A lone tryptophan marks the binding site on this cold-shock protein from Pseudomonadota, lying beside a patch of exposed phenylalanines bordered by charged loops. An antibody Fv against this site was edited in successive mutants, each compared with the incumbent, the best design so far. All structures and binding effects described here were computed, and none was measured in a laboratory.

Target: MPNGRVKWFNDLKGFGFIEPDGGGPDIFAHFSAIAMEGFKTLKEGARVSYEVNEGPKGLLATNIRTADASPVASSEAPPAA

Starting Fv: VH: QVQLVQSGAEVKKPGSSVKVSCKASGGNFISNSYSWVRQAPGQGLEWMGWIIPIADITNYAQKFQGRVIITADESSNTAYMELNSLKSEDTAVYYCAKDRNGRPRRHAGDDPDDEEIWGQGTMVTVSS VL: DIVLTQTPLSLPVSLGDQASISCRSSQSLLQSNGVTYLHWYLQKPGQSPKLLIYKVSERYSGVPDRFSGSGSGTDFTLKISRVEAEDLGVYFCSQEIDRSSRTFGAGTKLELK

Numbering runs sequentially along each chain. Antibody residues are labelled heavy-chain or light-chain, and all others belong to the target. At the start, the heavy chain covered W8, F15, F17 and F28, while the light chain met D11, L12, F31 and F39.

The first mutant paired heavy-chain S33E with light-chain S32Y, replacing serines that rested on F15 and grazed G38 and F39, respectively. The predicted loss was large. The glutamate formed a salt bridge with K13 and the tyrosine met F39, but neighbouring contacts with F28 and D11 disappeared. A charge against the F15 ring may have been costly.

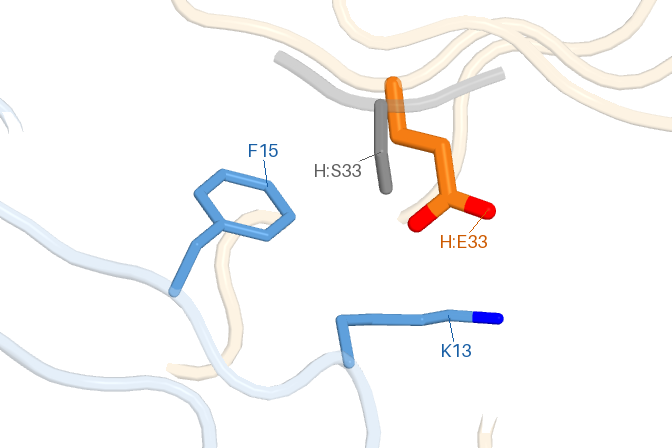
Heavy-chain S33E near K13 and F15, with the old side chain gray, the new one orange and target residues blue. These views use one predicted model apiece and draw its polar contacts as dashes; the text follows the consensus of the predictions, so the two can differ.

Heavy-chain S33L changed the same serine, alongside heavy-chain R103Q, whose arginine lay on W8 near the like-charged K7. Predicted affinity was about unchanged. Leucine touched K13 and F15, and glutamine stayed on W8, suggesting room for an uncharged side chain at both positions.

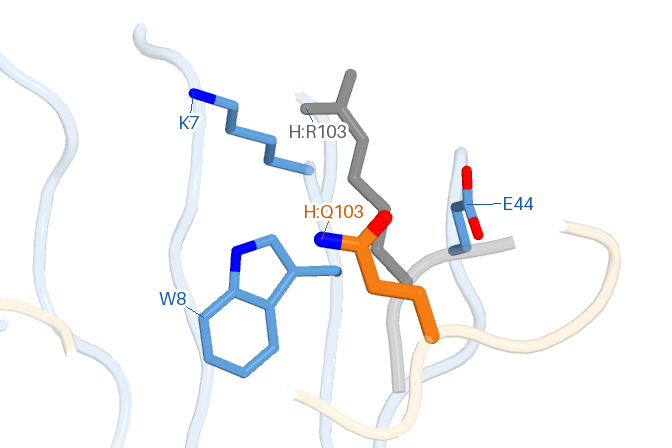
Heavy-chain R103Q with K7, W8 and E44.

Heavy-chain S35E replaced a serine that brushed K13. With it, light-chain R99I replaced a CDR-L3 arginine that lay against G14, F31 and F39 and hydrogen-bonded to the D11 and K40 backbones. The mutant was predicted to bind worse. Glutamate paired with K13, but isoleucine reached only L12 and K13, probably being too short to replace the arginine.

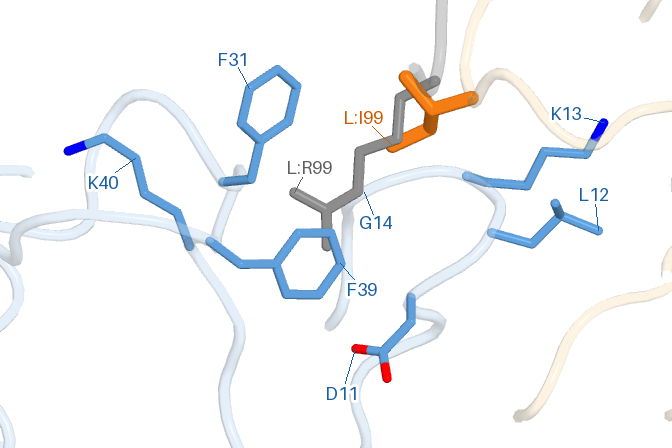
Light-chain R99I with D11 to G14, F31, F39 and K40.

Heavy-chain S31T and N101Q modestly enlarged residues touching F17 and W8, respectively. The predicted effect was neutral. Both ring contacts survived these conservative edits, and an added hydrogen bond to N10 brought no evident benefit.

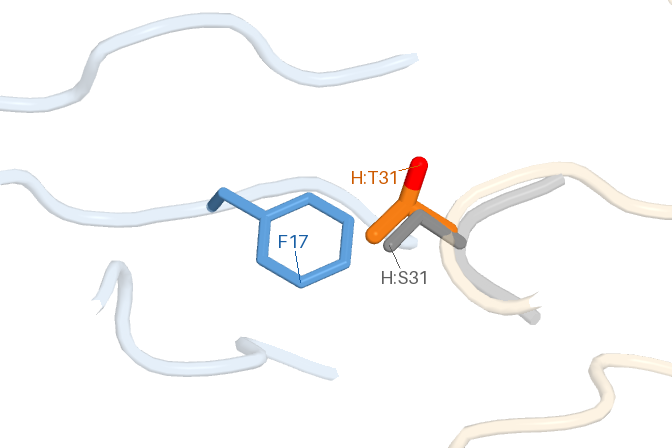
Heavy-chain S31T beside F17.

Light-chain N33W and H39V altered CDR-L1 residues lying against F39 and L12, respectively. Affinity was expected to stay much the same. Tryptophan kept the F39 contact while valine fell away from the target, so the histidine's contact seemed dispensable.

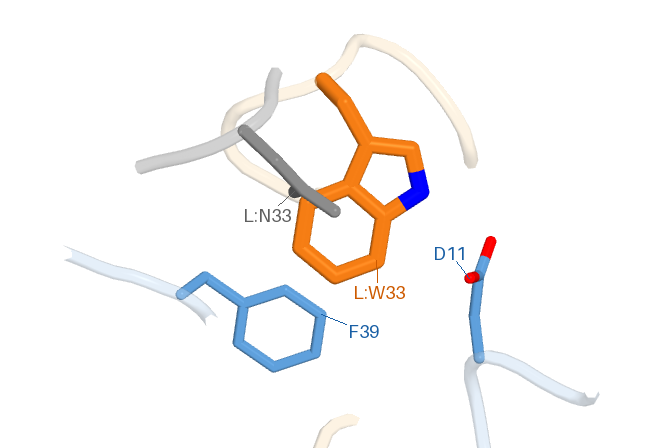
Light-chain N33W with D11 and F39.

Heavy-chain S33G removed the side chain on F15, and heavy-chain I57P replaced a CDR-H2 isoleucine covering F28 and H30. The result was a predicted loss. Glycine hardly reached F15 and proline made no lasting contact, which likely left the aromatic face less well covered.

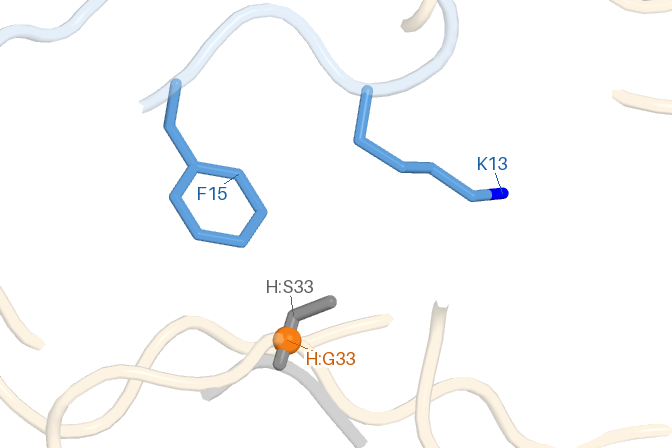
Heavy-chain S33G near K13 and F15.

Heavy-chain S31W and S33R put bulky residues in place of the CDR-H1 serines on F17 and F15. This mutant was expected to be a much weaker binder. It could not be placed reliably on the target, so crowding, or repulsion between the arginine and K13, remained conjecture.

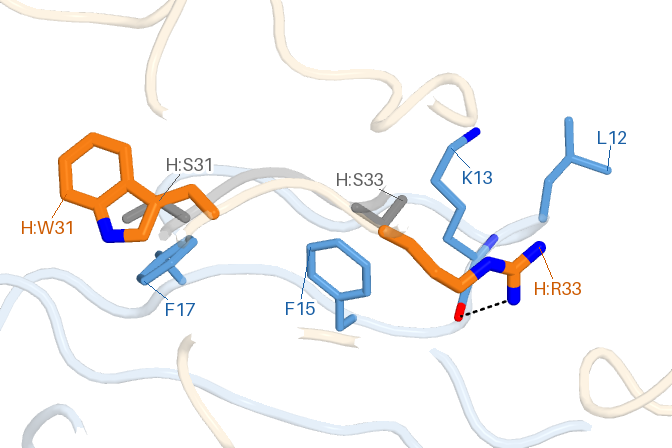
Heavy-chain S31W and S33R with L12, K13, F15 and F17.

Light-chain S32Y, at the serine grazing G38 and F39, returned with light-chain R99G, at the arginine reaching F31 and F39. The predicted effect was negative. Tyrosine found no stable partner, glycine only skimmed L12 and K13, and neighbouring contacts with F39 vanished. Vacating the space beside F31 and F39 was again a plausible cause.

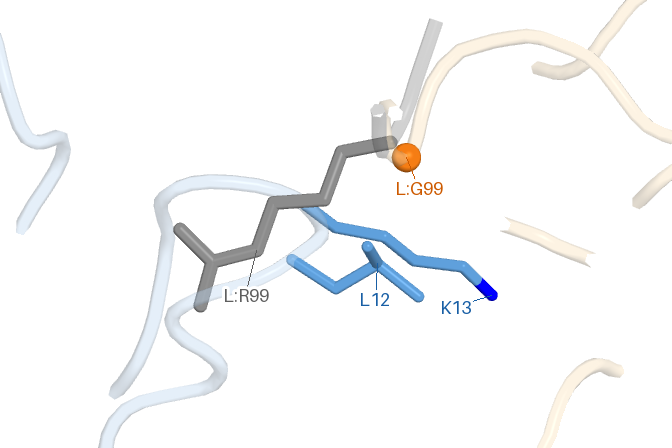
Light-chain R99G near L12 and K13, with the old binder overlaid on the new pose.

Light-chain N33H changed the asparagine on F39, and light-chain Y37W replaced a tyrosine that touched D11, L12 and F39 and hydrogen-bonded to D11. No real change in affinity was predicted. Histidine stayed on F39 and tryptophan on D11 and L12, suggesting that the tyrosine's hydrogen bond was not essential.

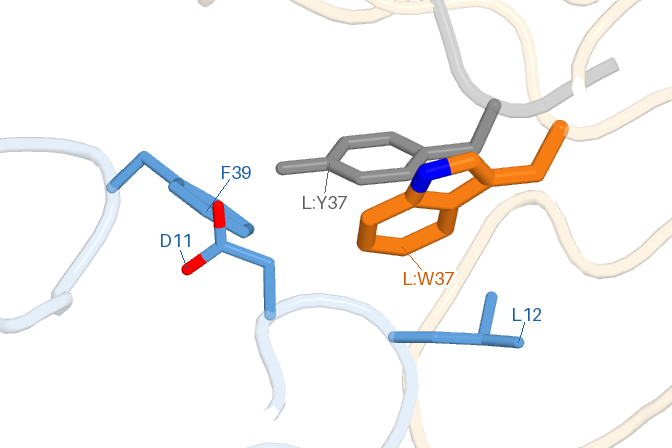
Light-chain Y37W with D11, L12 and F39.

Light-chain Y37Q revisited that tyrosine on D11, L12 and F39, while light-chain R99Y replaced the arginine reaching G14, F31 and F39. The pair was expected to enhance affinity and became the incumbent. Glutamine hydrogen-bonded to the side chain and backbone of D11. The new tyrosine lay along D11 to G14, met F31 and F39, and kept the bond to the K40 backbone. A ring with a polar tip plausibly suited this aromatic niche, though the edits were not tested separately.

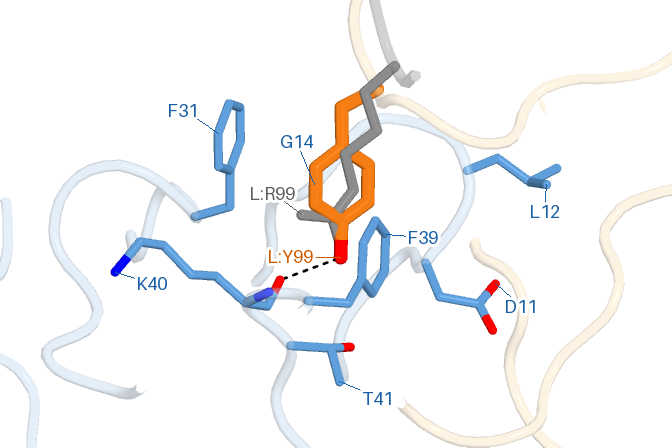
Light-chain R99Y with D11, L12, G14, F31 and F39 to T41.

On this background, heavy-chain S31A and W50M trimmed residues touching F17 and K13, respectively. The mutant was predicted to bind worse. Both contacts persisted, but a contact with W8 and a hydrogen bond to D11 were lost elsewhere. The local contacts offered no clear explanation.

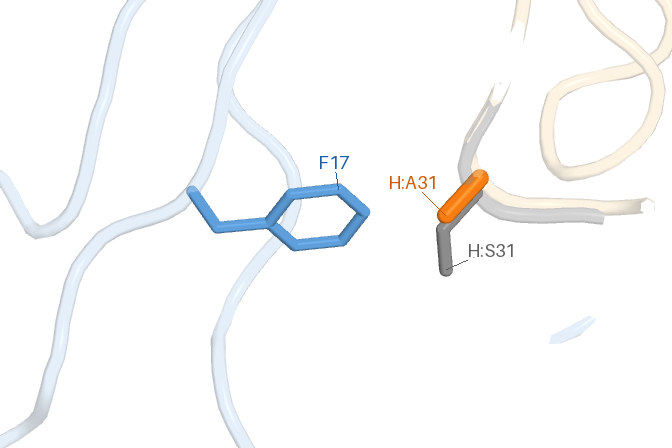
Heavy-chain S31A beside F17.

Heavy-chain S31K changed the serine on F17, and heavy-chain G102E replaced a CDR-H3 glycine that grazed F9. A gain was predicted, and both edits were carried forward. Lysine stayed on F17 and formed a salt bridge with D26. The glutamate residue touched L12 and made backbone hydrogen bonds with N10 and D11. Together these apparently outweighed the loss of light-chain Q37's bonds to D11.

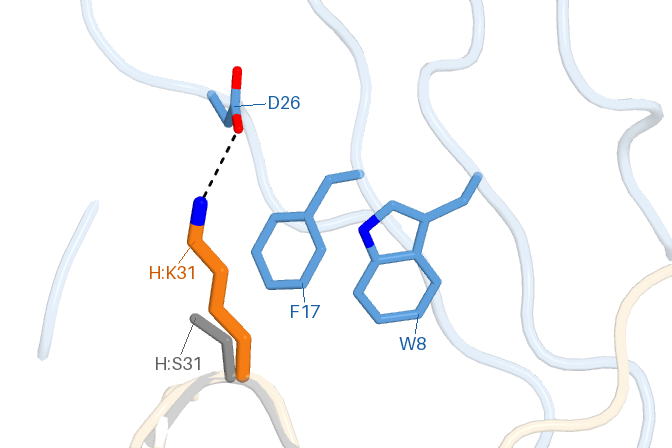
Heavy-chain S31K with W8, F17 and D26.

Heavy-chain I54L altered an isoleucine on F17, F28 and K57, and heavy-chain A55M lengthened an alanine on F28. The edits were expected to reduce affinity. Methionine reached G58, but leucine and heavy-chain E74 both stopped lying against K57, hinting that CDR-H2 needed a close fit here.

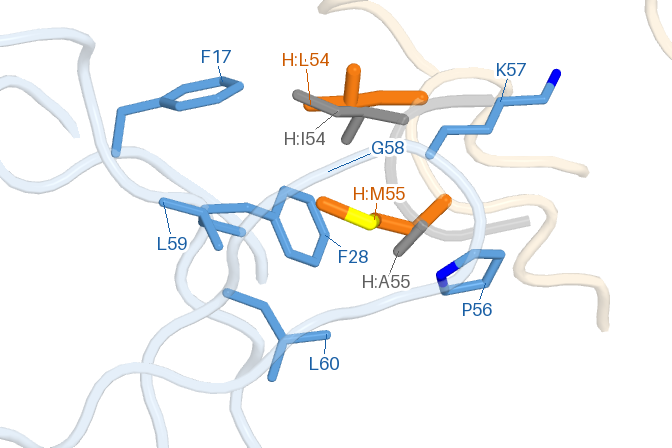
Heavy-chain A55M and I54L with F17, F28 and P56 to L60.

Light-chain N33S shortened the asparagine on F39, and light-chain Y99I replaced the tyrosine spanning D11 to G14, F31 and F39. The predicted effect was strongly negative. Serine lost hold of the target, isoleucine again reached only L12 and K13, and heavy-chain E102 lost its backbone bonds. Uncovering F31 and F39 probably unsettled the wider interface.

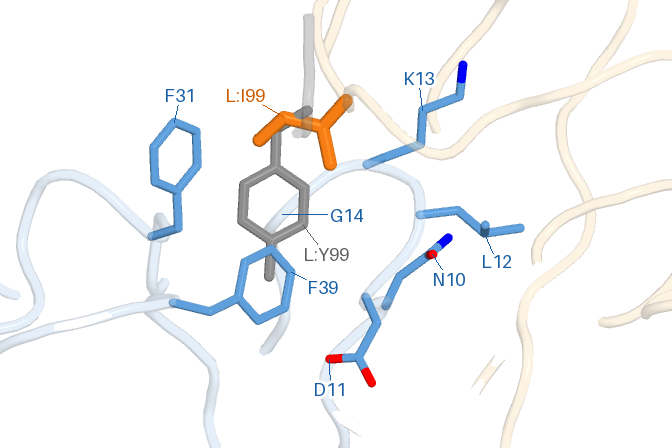
Light-chain Y99I with N10 to G14, F31 and F39.

Heavy-chain P53V and P104S replaced prolines that only brushed the target, the former at K57 and the latter at F9 and D11. This mutant was expected to be a stronger binder and became the incumbent. Heavy-chain V53 and I54 made backbone hydrogen bonds with K57, and the serine bonded to the E44 backbone. Proline restricts the backbone and has no amide hydrogen, so its removal may have let both loops settle closer.

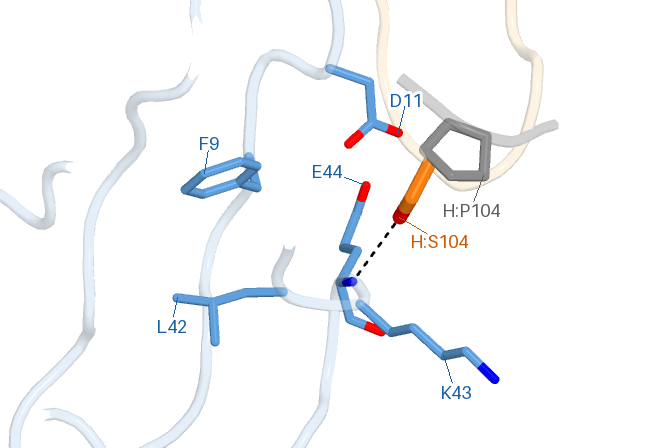
Heavy-chain P104S with F9, D11 and L42 to E44.

Heavy-chain A55L enlarged the alanine on F28, while heavy-chain E102R reversed the charge of the residue bonded to N10 and D11. A large loss was predicted. Leucine reached P56, but its neighbours lost contacts with F28, P56 and G58. Arginine gave up the backbone bonds and merely skimmed W8 and E44. Either loop's disruption could have been responsible.

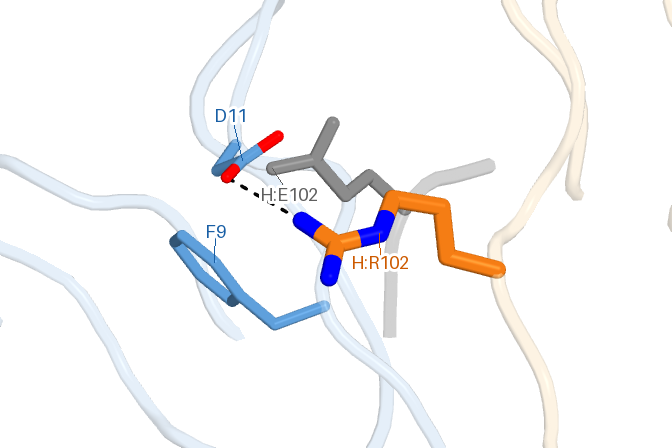
Heavy-chain E102R near F9 and D11, with the old binder overlaid on the new pose.

Heavy-chain E102Q neutralized that same glutamate at N10 and D11, and heavy-chain R106G removed an arginine with no regular target contact. Predicted affinity held about level. Glutamine kept the backbone bonds and touched L12, while glycine stayed clear, suggesting that backbone placement mattered more than negative charge.

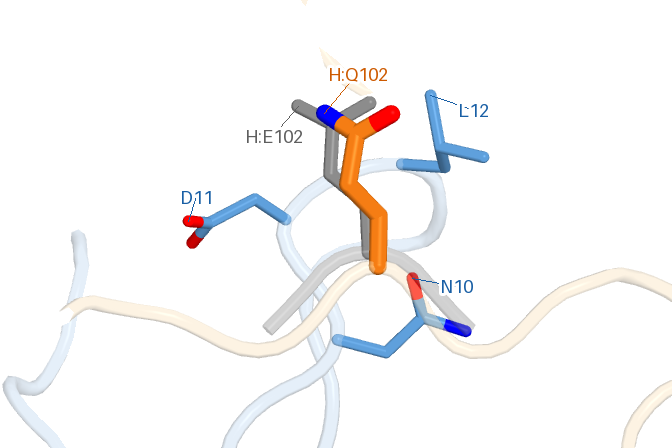
Heavy-chain E102Q with N10, D11 and L12.

Light-chain Q31L and D98I made hydrophobic a glutamine resting on F39 and an aspartate that grazed it. The mutant was predicted to bind worse. Isoleucine took up contact with F39, leucine lost it, and heavy-chain R100 left L12. This exchange did not clearly explain the result.

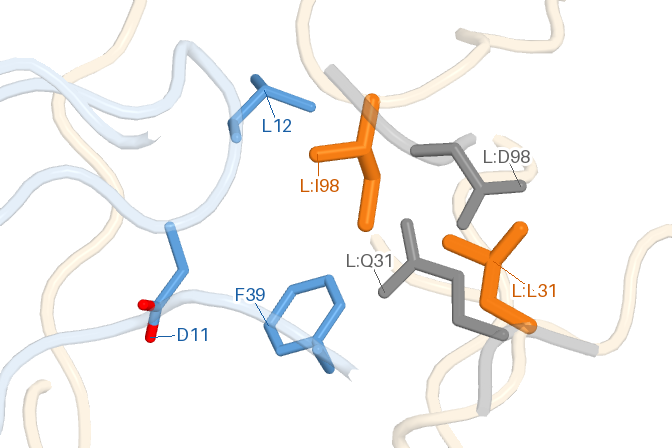
Light-chain D98I and Q31L with D11, L12 and F39.

The best design overall combined heavy-chain S31K, P53V, G102E and P104S with light-chain Y37Q and R99Y. It was predicted to bind far better than the starting Fv, with a confidently modelled interface.

Final Fv: VH: QVQLVQSGAEVKKPGSSVKVSCKASGGNFIKNSYSWVRQAPGQGLEWMGWIIVIADITNYAQKFQGRVIITADESSNTAYMELNSLKSEDTAVYYCAKDRNERSRRHAGDDPDDEEIWGQGTMVTVSS VL: DIVLTQTPLSLPVSLGDQASISCRSSQSLLQSNGVTQLHWYLQKPGQSPKLLIYKVSERYSGVPDRFSGSGSGTDFTLKISRVEAEDLGVYFCSQEIDYSSRTFGAGTKLELK

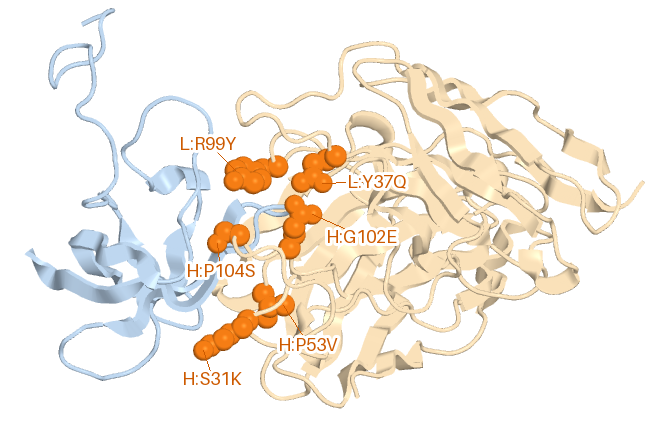
The final complex, with the target pale blue, the binder pale orange and side chains that differ from the start as orange spheres.

The predictions favored a binder that covered the target's exposed rings and hydrogen-bonded to the loops around them. At light-chain position 99, they favored tyrosine reaching F31, F39 and the K40 backbone. Over F15, F17 and F28, they favored keeping heavy-chain I52, I54 and I57, a small residue at heavy-chain 55, and uncharged serine or leucine at heavy-chain 33. Heavy-chain N101 and R103 covered W8, and each tolerated glutamine.

Around that core, the favored designs had lysine at heavy-chain 31 facing D26, glutamate or glutamine at heavy-chain 102 beside N10 and D11, and valine and serine in place of the prolines at heavy-chain 53 and 104. They retained salt bridges to K13 from heavy-chain D99 and light-chain E96, and had glutamine at light-chain 37 against L12.

Since every edit was tested in a pair, the warnings are tentative. The predictions argued against glycine or isoleucine at light-chain 99, charge at heavy-chain 33, bulk at heavy-chain 55 and arginine at heavy-chain 102, and against gaining a salt bridge at the expense of covering the aromatic patch.